Engineer: A tryptophan sits on a helix in this site on a DUF4440 domain-containing protein from Hymenobacter. The binder is a nanobody, and both chains are numbered sequentially, with no antibody scheme.

Target: MQQQDMAKATACMSKNVRFLVNGEPVMSGRDSVTTYWLKRSFSNTSNLKPTPLQMNSDATMGYGTGYYTYDIKPMANLPKGATGRGSYMIASRKEGAIWQFAYIHLAEDPIKPNK

Starting binder: EVQLVESGGGVVQPGGSLRLSCAASGFTFSLYNMYWYRQAAGIERELIASIAFGDLTFYVDSVKGRFTISRDNSENTMYLQMNSLRAEDTGLYYCAKDKRSGLFGPFPGNQKNLVWGQGTLVTVSS

The two are predicted to dock like this:
């Protein structure tokens, strides 16, 4: 992924976003999520494909749920790369005039090396 | 079978240095977050450093600037370089592997998600 894509992803998050994955302690704040999750994700993954299941909103809040897949580059002891996947629930809130992610909850499935 | 074997512990004077190693086997090393924990007598194990998928690192404040975590995915080995050692660094140092593969943050959360090595003893004394 390119640095421009990271800047767009960062801007989609609320300054006070909360991020959870598979029961980890919550990451609170756009800066923490960018530092401790997003940058790593951009360096070794590609081809993120969401499959939405349900979306609903009112004037100030909304949520979306679905599944996602992504590719992991080949690396040492992973010569054919791997495929990652999981499910998401993302809650958004209108903050001023713009919508931003307020809560991001991921359930990551175990990564499977490609054959 | 997952195996984690720590080595490199020993006795060192304050201000000294040690390098710990964790040799790993039985899993695809590069896909998993790895951690160093330490345990002083009479207290719980504490996270001190982590290295996440993609080599993102994290350090607790008490070791930041003195300790460096790294790994060599081709050798299935994680390291902890410990410089400027202090008496309070004395304890058993454990290598730990996250049970989950994936794009997790560097914070393991519940210790039940970890597979543990046996530990290597570090003693800092004058």

Analyst: Every structure and outcome here comes from computed predictions, with nothing measured. At the start, the binder's CDR3 loop lies against that tryptophan, Trp37, and its neighbours. CDR2 lies by target Arg40, and CDR1 meets the target loop from Met75 to Leu78.

Engineer: Is the mutant with L103A and P106F, both in CDR3, worth pursuing for binding?

Analyst: No, it is predicted to bind worse. Leu103 rests against target Trp37, Arg40, Ser41, Thr45 and Tyr70, and Pro106 against target Tyr36. The mutant cannot be placed reliably. Alanine may leave a gap, or phenylalanine may crowd the helix.

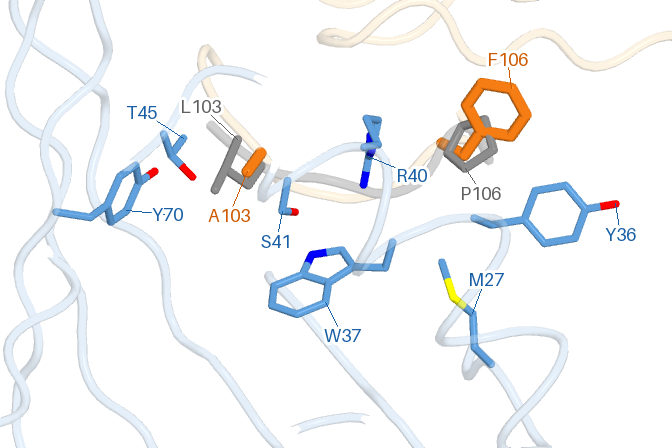
L103A and P106F near target Tyr36, Trp37 and Tyr70, with old side chains gray, new ones orange and target residues blue. Here and below, any dashes link polar atoms that lie close in one sampled model; a bond that most other predictions lack is treated as absent in the text.

Engineer: Is R100H, also in CDR3, predicted to bind more strongly?

Analyst: No, it is expected to bind more weakly. Arg100 forms a salt bridge with target Glu24. The mutant's placement is uncertain, but histidine, shorter and mostly neutral, probably cannot replace that pairing.

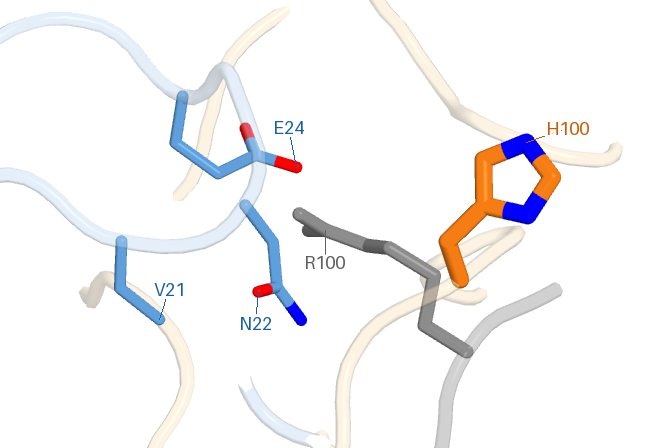
R100H beside target Val21, Asn22 and Glu24.

Engineer: Does P106S make this binder stickier?

Analyst: Yes, it is predicted to be stickier, and it becomes the best design so far. Proline's contact with target Tyr36 goes, and serine only grazes target Glu24. Other contacts shift: binder Arg100 gains a hydrogen bond to the target's Glu108 backbone, and binder Phe53 reaches target Ile111, while binder Leu103 loses its bond to target Trp37. Removing proline's rigid ring may let CDR3 settle differently.

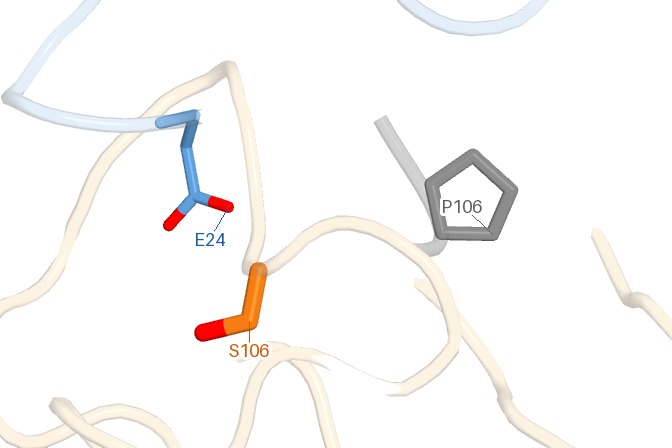
P106S near target Glu24, with the old binder laid onto the new pose.

Engineer: True or false: adding R100A and F104L in CDR3 would outperform the best design so far.

Analyst: False, it is predicted to underperform badly, with no dependable bound arrangement. Arg100 holds the target's Glu108 backbone and touches its Pro110. Phe104 sits in a largely hydrophobic target patch including Phe19, Val21, Trp37 and Leu106. Both edits shrink well-engaged side chains, so either could be responsible.

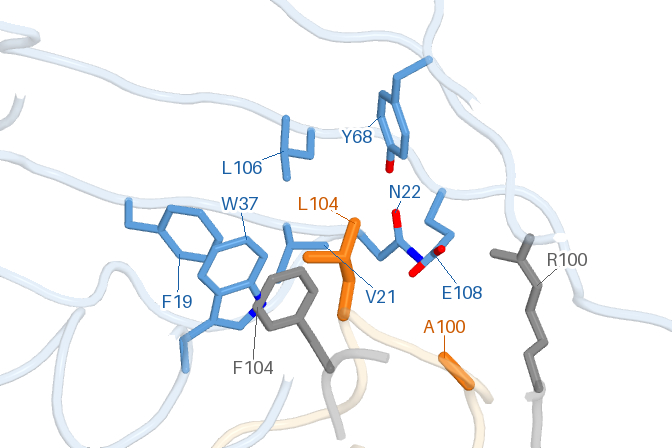
F104L and R100A with target Phe19, Val21, Trp37, Leu106 and Glu108.

Engineer: Is S30A in CDR1 with L56F in CDR2 an upgrade or a downgrade?

Analyst: A predicted upgrade, and both edits carry forward. Ala30 keeps serine's contact with target Met75. Leu56 touches target Lys39, whereas Phe56 also reaches target Arg40, and aromatic faces generally suit such long cationic side chains. The binder's framework also gains contacts with target Ala76 and Asn77. Neither edit can be credited alone.

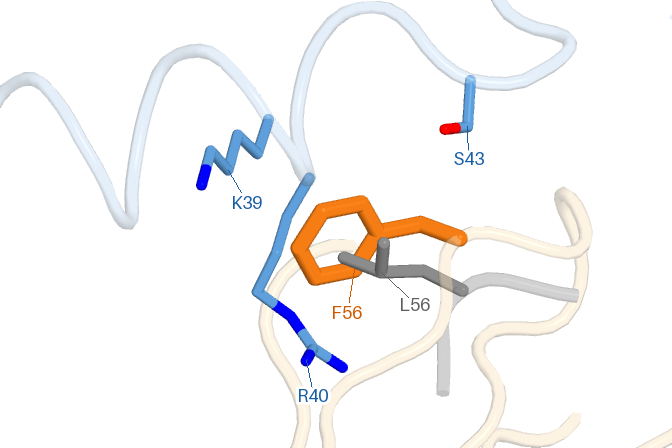
L56F beside target Lys39, Arg40 and Ser43.

Engineer: Is F53Y in CDR2 with P108I in CDR3 worth pursuing?

Analyst: No, predicted binding is far worse. Phe53 lies against target Ile72 and Ile111, and Pro108 against target Tyr36. No trustworthy complex emerges. A hydroxyl near those isoleucines may be costly, or the loop may need that proline's shape.

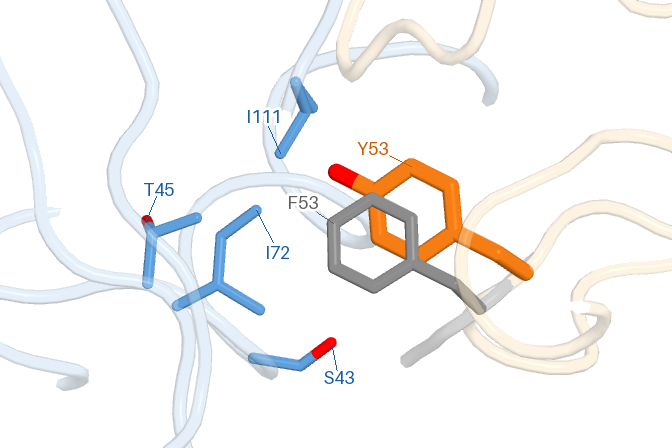
F53Y near target Thr45, Ile72 and Ile111.

Engineer: Is F56Y with S101I in CDR3 predicted to bind more strongly?

Analyst: No, far more weakly in the prediction, which leaves its position unresolved. Phe56 covers target Lys39 and Arg40, while Ser101 touches target Ile111 and hydrogen-bonds to its backbone. Isoleucine adds bulk and has no hydroxyl for that bond, a plausible cause, though the tyrosine may contribute.

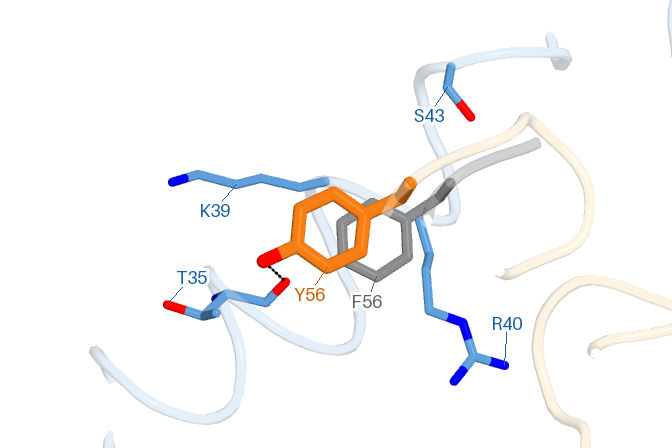
F56Y beside target Thr35, Lys39, Arg40 and Ser43.

Engineer: Does L31V in CDR1 with L103D make the binder stickier?

Analyst: No, it is modelled as much less sticky, with no clear docking position. Leu31 nestles among target Leu78, Ala82, Ile111 and Pro113, and Leu103 meets target Ser41 and Tyr70. Valine has less reach, and aspartate may pay heavily to shed water where leucine sits.

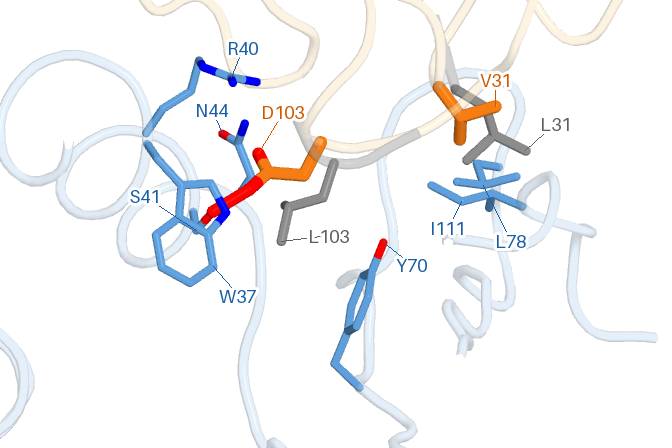
L103D and L31V with target Ser41, Tyr70, Leu78 and Ile111.

Engineer: True or false: A30D would outperform the best design so far.

Analyst: False, the two are predicted to roughly tie, so alanine stays. Asp30 keeps the contact with target Met75 and adds hydrogen bonds to target Ala76 and Asn77, but the binder's framework loses contacts with those same residues. The gains and losses may cancel.

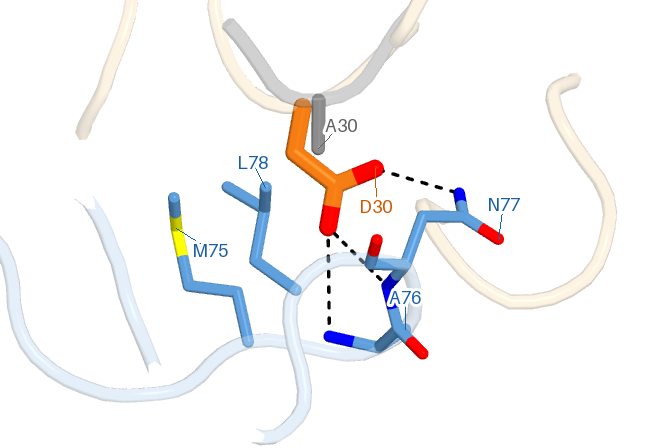
A30D beside target Met75, Ala76, Asn77 and Leu78.

Engineer: Is T28R in CDR1 with L103D an upgrade or a downgrade?

Analyst: A large predicted downgrade, without a reliable complex. Thr28 only brushes target Asn77 and Leu78, while Leu103 leans on target Ser41 and Tyr70. Both mutants carrying Asp103 fall sharply, which suggests a negative charge is unwelcome there, although neither isolates it.

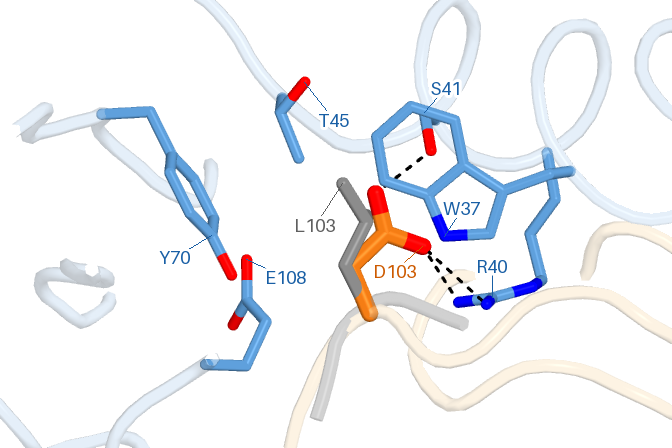
L103D among target Trp37, Ser41, Tyr70 and Glu108.

Engineer: Is L31V with F56Y worth pursuing?

Analyst: No, it is computed to bind worse. Val31 keeps target Leu78 and Ile111 but no longer reaches the target's Ala82 and Pro113. Tyr56 retains phenylalanine's contacts with target Lys39 and Arg40, so the shorter side chain at 31 is the likelier cause.

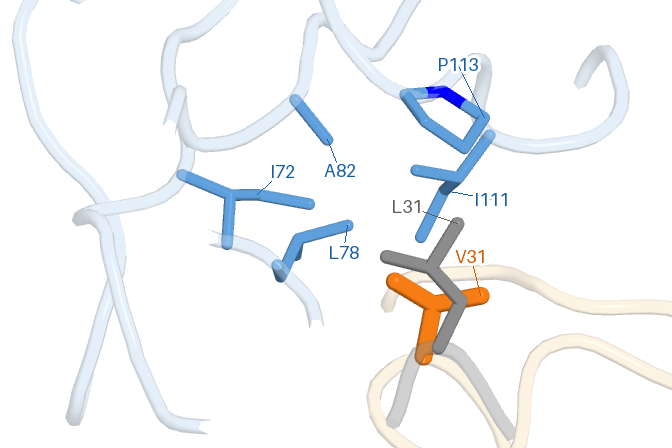
L31V among target Leu78, Ala82, Ile111 and Pro113.

Engineer: Is G102L with F107N, both in CDR3, predicted to bind more strongly?

Analyst: No, predicted binding is comparable, and neither edit is kept. Leu102 rests on target Glu108, which glycine hardly reaches. Asn107 preserves the backbone hydrogen bond to target Glu24 but gives up the ring's contacts with target Met27 and Tyr36. The edits may offset each other, or both may matter little.

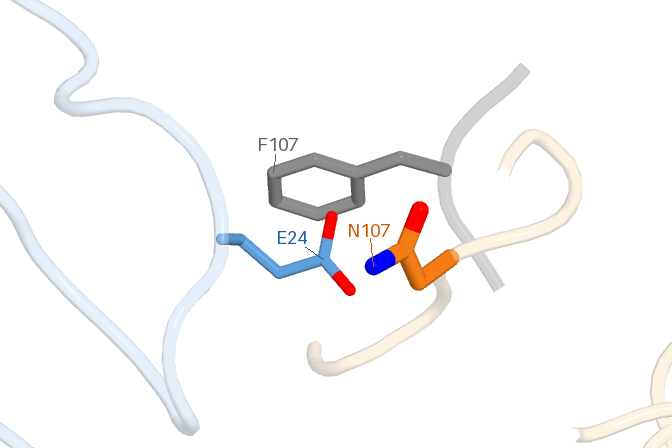
F107N near target Glu24, with the old binder laid onto the new pose.

Engineer: Do S101Y and G105N in CDR3 make the binder stickier?

Analyst: No, it is expected to be far less sticky, and its placement is doubtful. Ser101 bonds to the target's Ile111 backbone, and Gly105 skims target Glu24 and Arg40. Tyrosine is probably too long to reproduce serine's bond, and asparagine may restrict a bend that glycine allows.

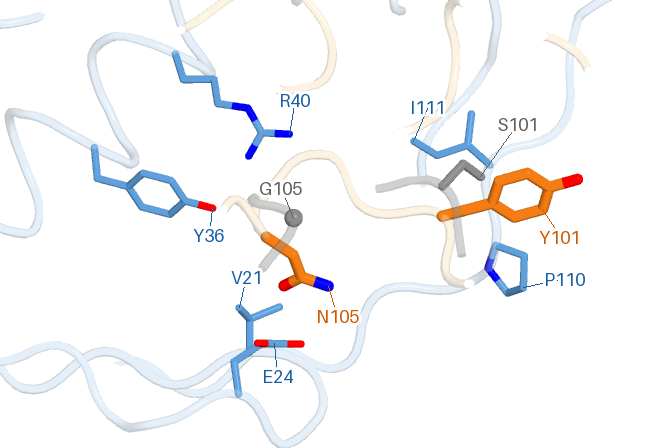
S101Y and G105N with target Glu24, Arg40, Pro110 and Ile111.

Engineer: True or false: F53P with F56Y would outperform the best design so far.

Analyst: True, it is predicted to outperform it, and both edits carry forward. Pro53 gives up target Ile72 and Ile111 and scarcely meets target Asn44, while Tyr56 stays on target Lys39 and Arg40. The gains lie elsewhere: binder Asn33 hydrogen-bonds to that arginine, binder Phe58 meets target Tyr36, and binder Leu103 regains target Thr45. Proline may reseat CDR2, but the two edits' contributions cannot be separated.

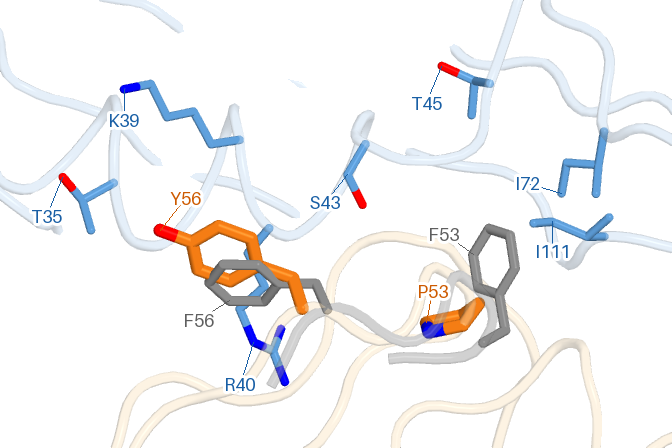
F56Y and F53P with target Lys39, Arg40, Ile72 and Ile111.

Engineer: Is P53Y with G105R an upgrade or a downgrade?

Analyst: A predicted downgrade. Both replace residues that make little contact: Tyr53 reaches target Ile72, and Arg105 bonds to the target's Glu108 backbone. However, binder Arg100 loses its hold on target Glu108 and Pro110, and binder Asn33 loses its bond to target Arg40. The new contacts seem to displace more useful ones.

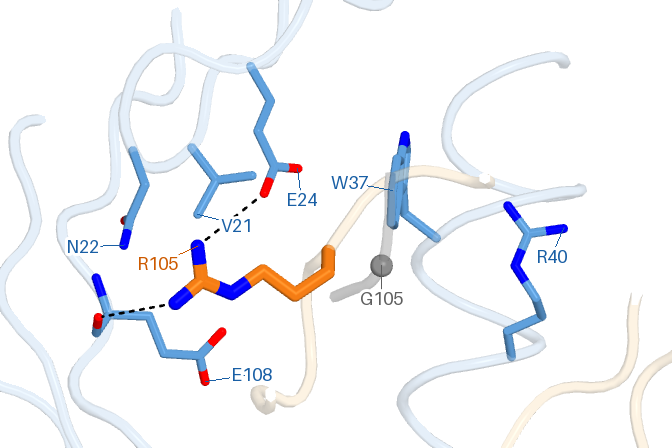
G105R near target Glu24, Trp37, Arg40 and Glu108.

Engineer: Is G105R alone worth pursuing?

Analyst: No, it is predicted to bind far worse. Arg105 forms a salt bridge with target Glu24, which glycine only grazes, but its neighbours suffer. Binder Leu103 loses target Ile111, binder Ser106 its backbone bond to target Tyr36, and binder Phe107 its contact with target Met27. Glycine's size or flexibility probably lets the loop fit.

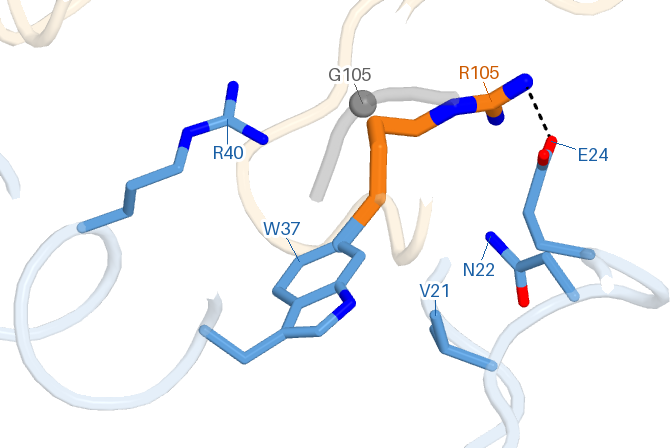
G105R near target Val21, Glu24, Trp37 and Arg40.

Engineer: Which design comes out best overall?

Analyst: The one carrying S30A, F53P, L56Y and P106S relative to the start. It is predicted to bind far better than the starting binder, with moderate confidence in its interface.

Its sequence: EVQLVESGGGVVQPGGSLRLSCAASGFTFALYNMYWYRQAAGIERELIASIAPGDYTFYVDSVKGRFTISRDNSENTMYLQMNSLRAEDTGLYYCAKDKRSGLFGSFPGNQKNLVWGQGTLVTVSS

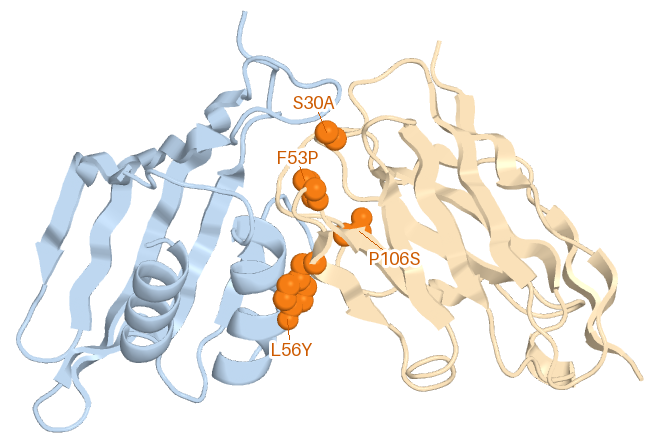
The whole final complex, with the target pale blue, the binder pale orange and side chains that differ from the start as orange spheres.

Engineer: What does this target want from a binder?

Analyst: The predictions favor hydrophobic anchors in CDR3: Leu103 against target Phe42, Tyr70 and Ile111, and Phe104 against target Phe19, Val21 and Trp37. Around them they favor Arg100 and Ser101 for bonding to the target's backbone, glycine at 105, and serine over proline at 106, with Pro108 retained against target Tyr36.

In CDR1 they favor leucine's reach at 31, while 30 accepts alanine or aspartate. In CDR2 they favor proline at 53 together with an aromatic ring at 56 over target Lys39 and Arg40. Many of these preferences rest on paired edits, with those at 100, 105 and 106 supported directly by single ones.

They argue against shrinking the anchors, putting aspartate at 103, or adding bulk at 101 or 105. They also give no reason to add a hydrogen bond or salt bridge at the expense of the contacts around it.